# Mutating a nanobody against a HAD family phosphatase

The target, a HAD family phosphatase from Bacteroidota: MQPVKNIIFDLGGVILNLDFAAAEKAFHEIGFEDFKDVFAGGHVTSFIKDYEVGIIDDDQFVKEIRNLTKQQNDDQLAIAAWNAMLVDFPKERVAFIKTLKKKYRLFLFSNTNAIHLRSFRKTFSETFEREIFDELFEKAYYSHEIKLRKPAKEAFDFVVKDAGLDASETLFIDDMLVNVEGAREAGLQAVQVTPGKSMLDLGL

The starting nanobody, numbered sequentially along its chain: EVQLQASGGGLVQAGGSLRLSCAASRSIFSGFTTGWYRQAPGKQRELVASIDGDGTTNYPDSVKGRFAISRDNAENTVYLQMNSLKPEDTAVYYCNTAGVLNMEFWGQGTQVTVSS

Co-folded model of the target and the binder:
């Protein structure tokens, strides 16, 4: 194993807490009862994937979400339900990232979308006295902006090349095993944050 | 509710073959990465084959050339053909598909036992 010089973090489930039950409840309250069934396949999965890689814009996405609900009269209700899964940034994770900056080049690579990005940037700024989330990293990569998503090998290849990194000296951290394996396929070192653990438990 | 059904495991002699199936209750494999993983007692779950949304496959060296993953979108099924099986391949085999929004779906395991 090569010594690690660079770290690429996932966001959701690694730095930012997510709550899928909150999303399920929020969608139920705007007339949508089968959250997991709808988001698990078919047309719904396709337009969410397209949104994550920037193929469809915010207006198109909100329209699709409203079409799934029985109460299709307010964009803000759809946006609020969409954002409900985004919870908070634990202060100890952010503090830990700041200590790692002394030893490593730090990057972020997140499968996300424009509506979520605006929301969690705002949450971060409010939590940390107007600090800017992206400044935790040398560069943050967002799937909808680079038009590539995990676990595709080409997405990791793009990030490594754009950041000027040696893949064999770069550690990727993600909570989803499929993404960890995608990074390994691209030649990165990779580790999973397993259920019940945090990035603080990784021995960095 | 999406359900992944893994089947095709069993007892086979070393050198033999098995074909595992991962059937989905609805169309969820197209456009996403699906993988077969295995876990032997006391070991961590490890990848043995993956197929991405455009059909590109990947295998670790321990099974490369012996295992082949394929996808049939019309049948909502992903397969793992396992040839030249070794006692070291004995494990519970699981299929997984990653969805959107940090969602993932795991099948229940199917036991593969390779006798020497």
């Amino acid at each position: 194993m090569q010594p690690v010089k660079n770290i690429i973090f996932d966001l959701g489930g690694v730095i930012l807490n997510l709550d899928f039950a909150a999303a399920e409840k929020a969608f139920h309250e705007i007339g949508f009862e089968d959250f997991k069934d709808v988001f698990a396949g078919g047309h719904v999965t396709s337009f969410i994937k397209d949104y994550e890689v920037g193929i469809i814009d915010d207006d198109q996405f909100v329209k699709e979400i409203r079409n799934l609900t029985k109460q299709q009269n307010d964009d803000q209700l759809a946006i609020a339900a969409w954002n409900a899964m985004l919870v908070d940034f634990p202060k100890e994770r952010v503090a830990f990232i700041k200590t790692l900056k002394k030893k490593y080049r730090l990057f972020l690579f997140s499968n996300t979308n424009a509506i979520h990005l605006r929301s969690f940037r705002k949450t971060f700024s409010e939590t940390f006295e107007r600090e800017i989330f992206d400044e935790l990293f040398e560069k943050a990569y967002y799937s909808h902006e680079i038009k590539l998503r995990k676990p595709a090998k080409e997405a990791f290849d793009f990030v490594v090349k754009d950041a000027g990194l040696d893949a064999s000296e770069t550690l990727f951290i993600d909570d989803m095993l499929v993404n960890v394996e995608g990074a390994r396929e691209a030649g990165l070192q990779a580790v999973q944050v397993t259920p019940g653990k945090s990035m603080l438990d990784l021995g960095l | 509710e999406v359900q992944l059904q893994a089947s095709g495991g069993g007892l086979v002699q070393a050198g033999g073959s098995l074909r595992l199936s991962c059937a989905a209750s609805r169309s969820i494999f197209s456009g996403f990465t699906t993988g077969w993983y295995r876990q032997a007692p006391g070991k961590q779950r490890e990848l043995v084959a993956s197929i991405d949304g455009d059909g590109t496959t990947n295998y670790p060296d321990s099974v490369k050339g012996r295992f082949a993953i394929s996808r049939d979108n019309a049948e909502n099924t992903v397969y793992l053909q396992m040839n030249s099986l070794k006692p070291e391949d004995t494990a519970v085999y699981y299929c997984n598909t990653a969805g959107v929004l940090n969602m993932e779906f795991w099948g229940q395991g199917t036991q593969v036992t390779v006798s020497s």

All structures and binding changes here were computed by modelling each variant, not measured.

## Trial 1: V100I

The binder's Val100, in CDR3, lay against the target's Ile48 and Lys49. Lengthening it to isoleucine was computed to be unfavorable. Ile100 reached the same partners, so its extra carbon may have added only crowding.

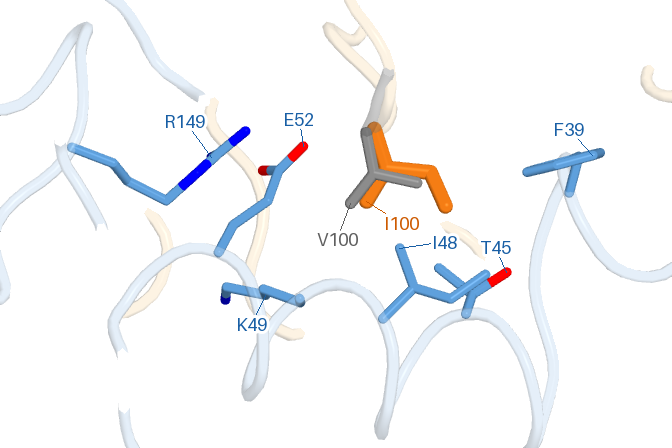
V100I near the target's Ile48 and Lys49, with the old side chain gray, the new one orange and target residues blue. The close-ups each come from a single predicted structure, whose polar contacts are dashed; the text counts only contacts that most of the models share.

## Trial 2: V100D

Aspartate next replaced the same valine beside the target's Ile48 and Lys49. Predicted binding diminished sharply, and the complex could not be modelled reliably. Burying a charge against hydrophobic Ile48 was probably costly, even with a lysine nearby.

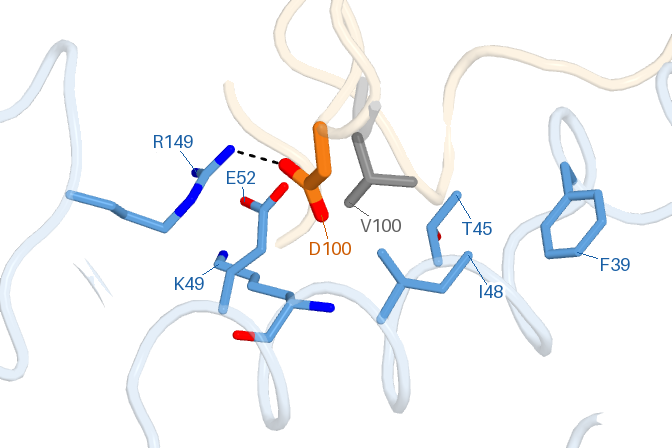
V100D with the target's Ile48, Lys49 and Glu52.

## Trial 3: L101Y

Leu101 of CDR3 sat among the target's Phe39, Ile48, Trp82 and Met85, its backbone hydrogen-bonded to Glu52. Tyrosine here was predicted to diminish binding. Tyr101 kept only Trp82 of those partners, instead touching Asn111, Thr112 and His116 and hydrogen-bonding to Asn113. The ring apparently did not fit leucine's pocket.

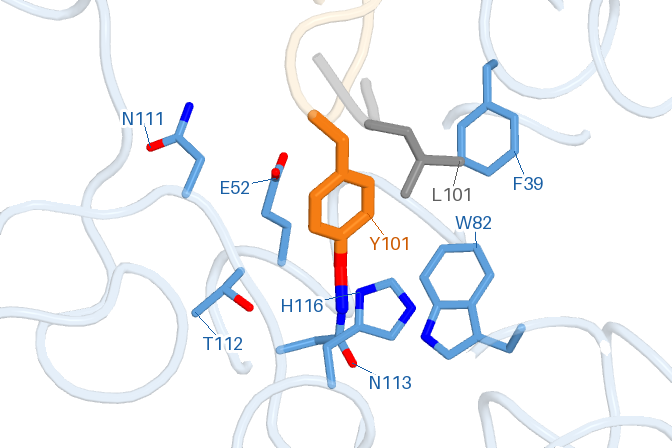
L101Y with the target's Trp82, Asn111, Thr112, Asn113 and His116.

## Trial 4: L101F

Phenylalanine was then tried in place of Leu101, in the same hydrophobic pocket. The computed effect was strongly unfavorable. Phe101 kept leucine's nonpolar partners and added the target's Phe20 and Phe35, but lost the backbone hydrogen bond to Glu52. Both aromatics gave up that bond, suggesting that bulk displaced the loop.

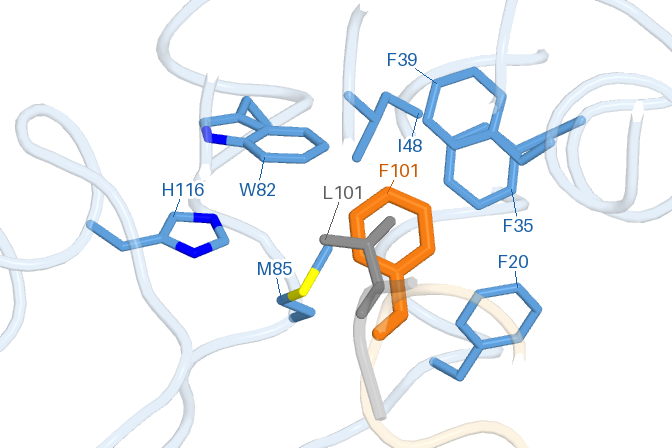
L101F among the target's Phe20, Phe35, Phe39, Ile48, Trp82 and Met85.

## Trial 5: F32L

In CDR1, Phe32 rested on the target's Thr45 and Lys49. Switching to leucine left predicted binding essentially unchanged. Leu32 touched only Thr45, so the ring's contact with Lys49 seemed dispensable.

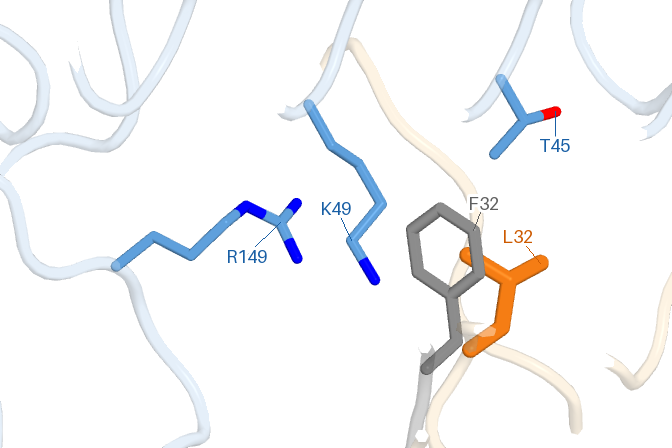
F32L beside the target's Thr45 and Lys49.

## Trial 6: F105W

Phe105, at the end of CDR3, touched the target's Ala40. Tryptophan was predicted to boost binding, and this variant became the running best. Trp105 itself held no consistent target contact, although the binder's Arg26 now reached Ala40. The contacts did not clearly explain the gain.

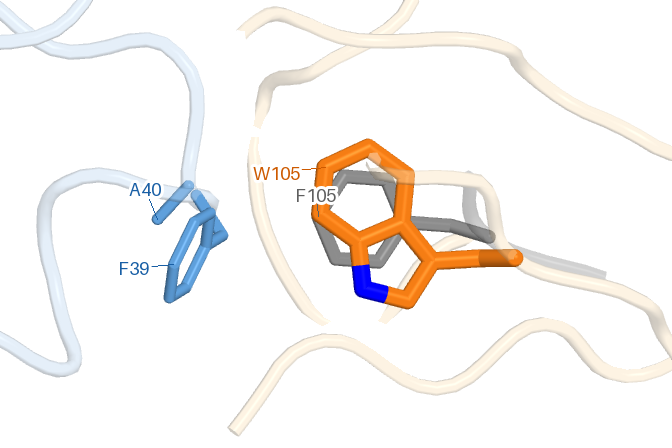
F105W near the target's Phe39 and Ala40.

## Trial 7: N96L

Asn96, at the base of CDR3, only grazed the target's Val178. Mutation to leucine was computed to be highly unfavorable. Leu96 settled against Val178, but three binder residues lost target partners: Arg26 lost Ala40, Thr33 lost Val178 and Arg45 lost Leu177. One closer contact seemed to unseat several others.

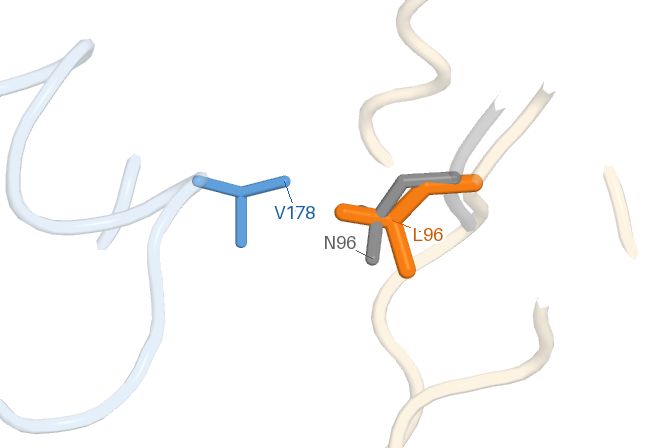
N96L beside the target's Val178.

## Trial 8: I28F + W105M

Ile28 of CDR1 touched the target's Ala40, while the binder's Trp105 had no regular partner. Changing them to phenylalanine and methionine greatly diminished predicted binding. Neither new side chain engaged the target consistently. The binder's Arg26 left Ala40, while its Phe29 met Gly41 and Thr45, suggesting that CDR1 had shifted. Either mutation, or both, could have been responsible.

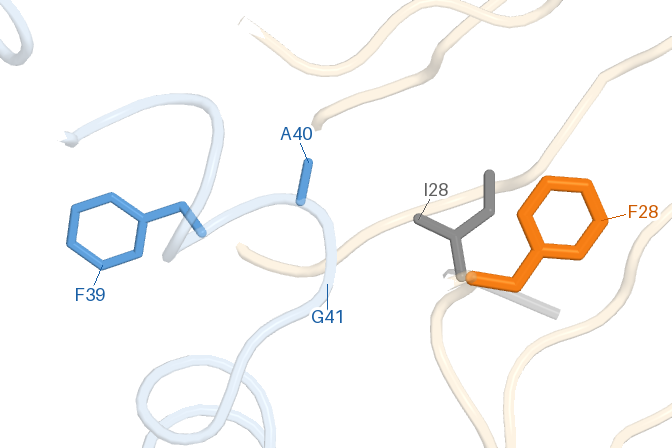
I28F near the target's Phe39, Ala40 and Gly41.

## Trial 9: L101A

The binder's Leu101, nestled among the target's Phe39, Ile48, Trp82 and Met85, was shortened to alanine. This was computed to be favorable, and L101A joined F105W in the running best. Ala101 retained just the Met85 contact and the backbone hydrogen bond to Glu52. Given the aromatic results, a small side chain plausibly let the loop sit more comfortably.

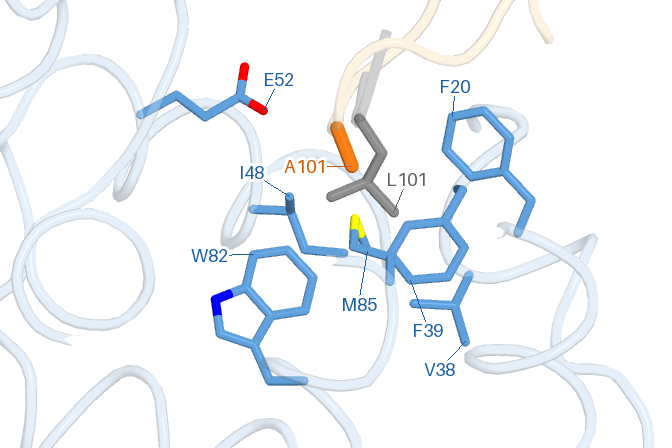
L101A with the target's Phe39, Ile48, Glu52, Trp82 and Met85.

## Trial 10: I28V + F32L

Two CDR1 residues were made smaller: Ile28, on the target's Ala40, and Phe32, on its Thr45 and Lys49. Together the mutations were computed to be roughly neutral. Val28 still touched Ala40 and Leu32 kept Thr45, though the binder's Val100 and Ala101 lost contact with Glu52 and Met85, respectively. These CDR1 positions appeared to tolerate modest trimming.

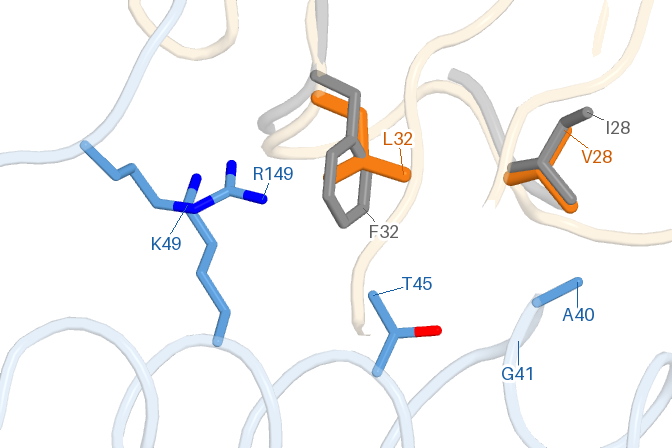
I28V + F32L with the target's Ala40, Thr45 and Lys49.

## Trial 11: N58R

Asn58 of CDR2 lay against the target's Glu185. Arginine made little difference to predicted binding and was not kept. Arg58 formed a salt bridge with Glu185, but exposed ion pairs compete with water, which may have cancelled the benefit.

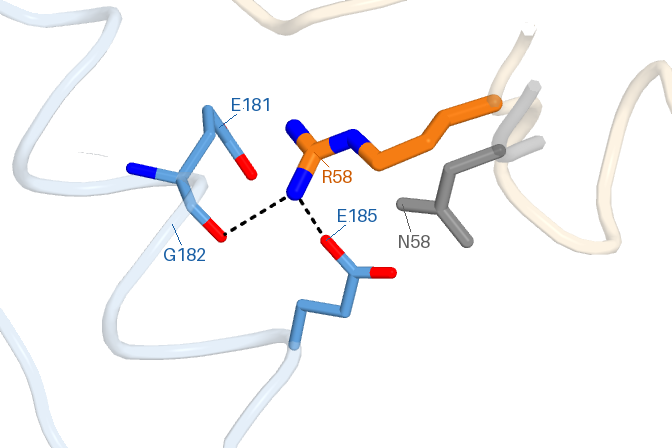
N58R near the target's Glu181 and Glu185.

## Trial 12: N96R

The binder's Asn96, in marginal contact with the target's Val178, became arginine. This was predicted to diminish binding severely, and no trustworthy binding geometry emerged. Since leucine also fared badly, the position probably needed asparagine's compact, neutral but polar side chain.

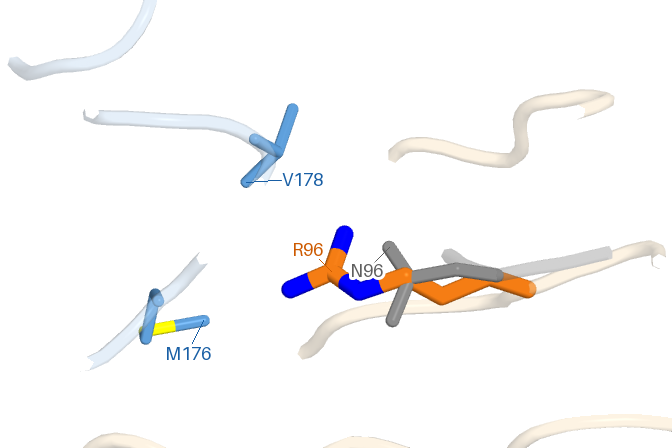
N96R near the target's Met176 and Val178.

## Trial 13: G99A

The backbone of Gly99 in CDR3 hydrogen-bonded to the target's Arg149. Adding a methyl group was computed to be unfavorable. Ala99 preserved the bond, but the binder's Ala101 lost the target's Met85. Glycine may have allowed a loop shape that alanine strained.

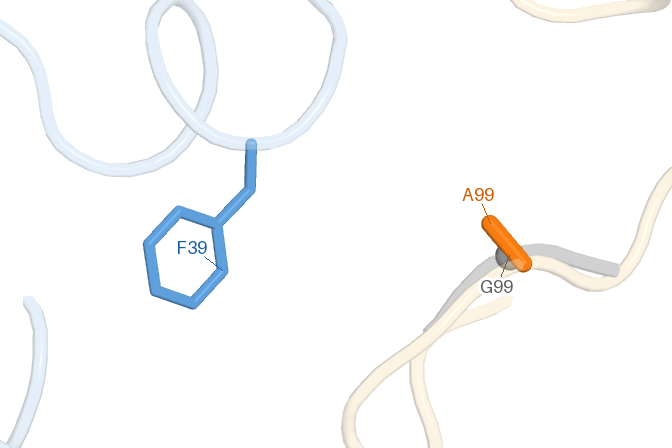
G99A near the target's Phe39.

## Trial 14: N58K

Lysine replaced the binder's Asn58, next to the target's Glu185. Predicted binding stayed about level. Lys58 made a salt bridge with Glu185, while the binder's Phe32, Thr33 and Val100 each lost a contact. As with arginine, this ion pair seemed to bring no net gain.

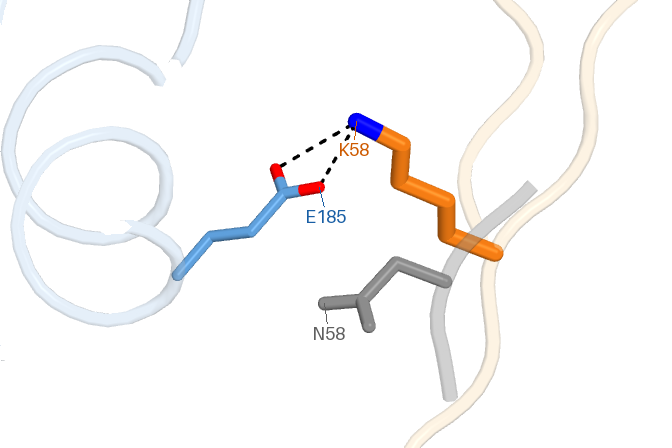
N58K beside the target's Glu185.

## Trial 15: T56R + N58R

In CDR2, Thr56 had no lasting target contact and Asn58 touched the target's Glu185. Making both arginine was predicted to boost binding, and the pair was kept. Arg56 formed a salt bridge with the target's Glu154, and Arg58 formed one with Glu181 while still touching Glu185. Because N58R alone had changed little, the gain likely required Arg56, either by itself or in partnership with Arg58.

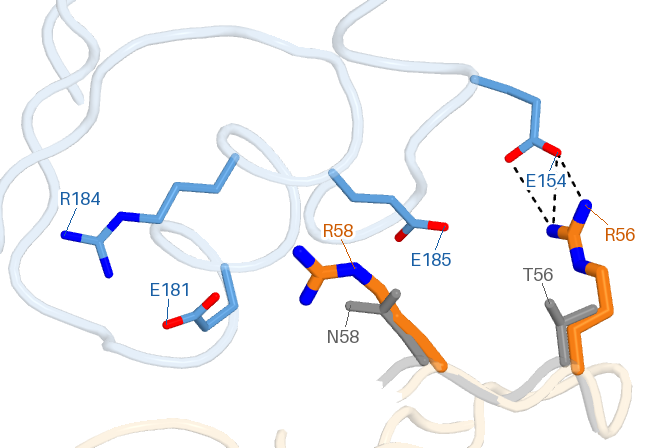
T56R + N58R with the target's Glu154, Glu181, Arg184 and Glu185.

## What the target wants from a binder

The best design overall carried T56R + N58R + L101A + F105W. Its interface was modelled with confidence, and its predicted binding far exceeded that of the starting nanobody.

Final sequence: EVQLQASGGGLVQAGGSLRLSCAASRSIFSGFTTGWYRQAPGKQRELVASIDGDGRTRYPDSVKGRFAISRDNAENTVYLQMNSLKPEDTAVYYCNTAGVANMEWWGQGTQVTVSS

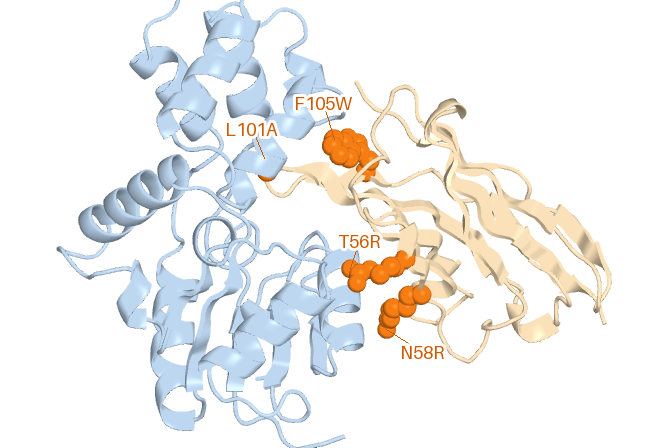
The final complex, with the target pale blue, the binder pale orange and the mutated side chains as orange spheres.

The predictions favored compact CDR3 residues at the heart of the interface: Gly99 bonded to the target's Arg149, Val100 against Ile48 and Lys49, and Ala101 beside Phe39 and Met85 with its backbone bonded to Glu52. They also favored keeping the binder's Asn96 and placing tryptophan at 105, which touched the target's Phe39 and Ala40 in the final model. In CDR2, paired arginines at 56 and 58 suited the acidic patch of Glu154, Glu181 and Glu185, whereas a lone positive charge at 58 added little. CDR1 tolerated smaller hydrophobic residues at 28 and 32.

The changes to avoid, on these predictions, were aromatics at binder position 101, added bulk or negative charge at 100, alanine at 99, and leucine or arginine at 96.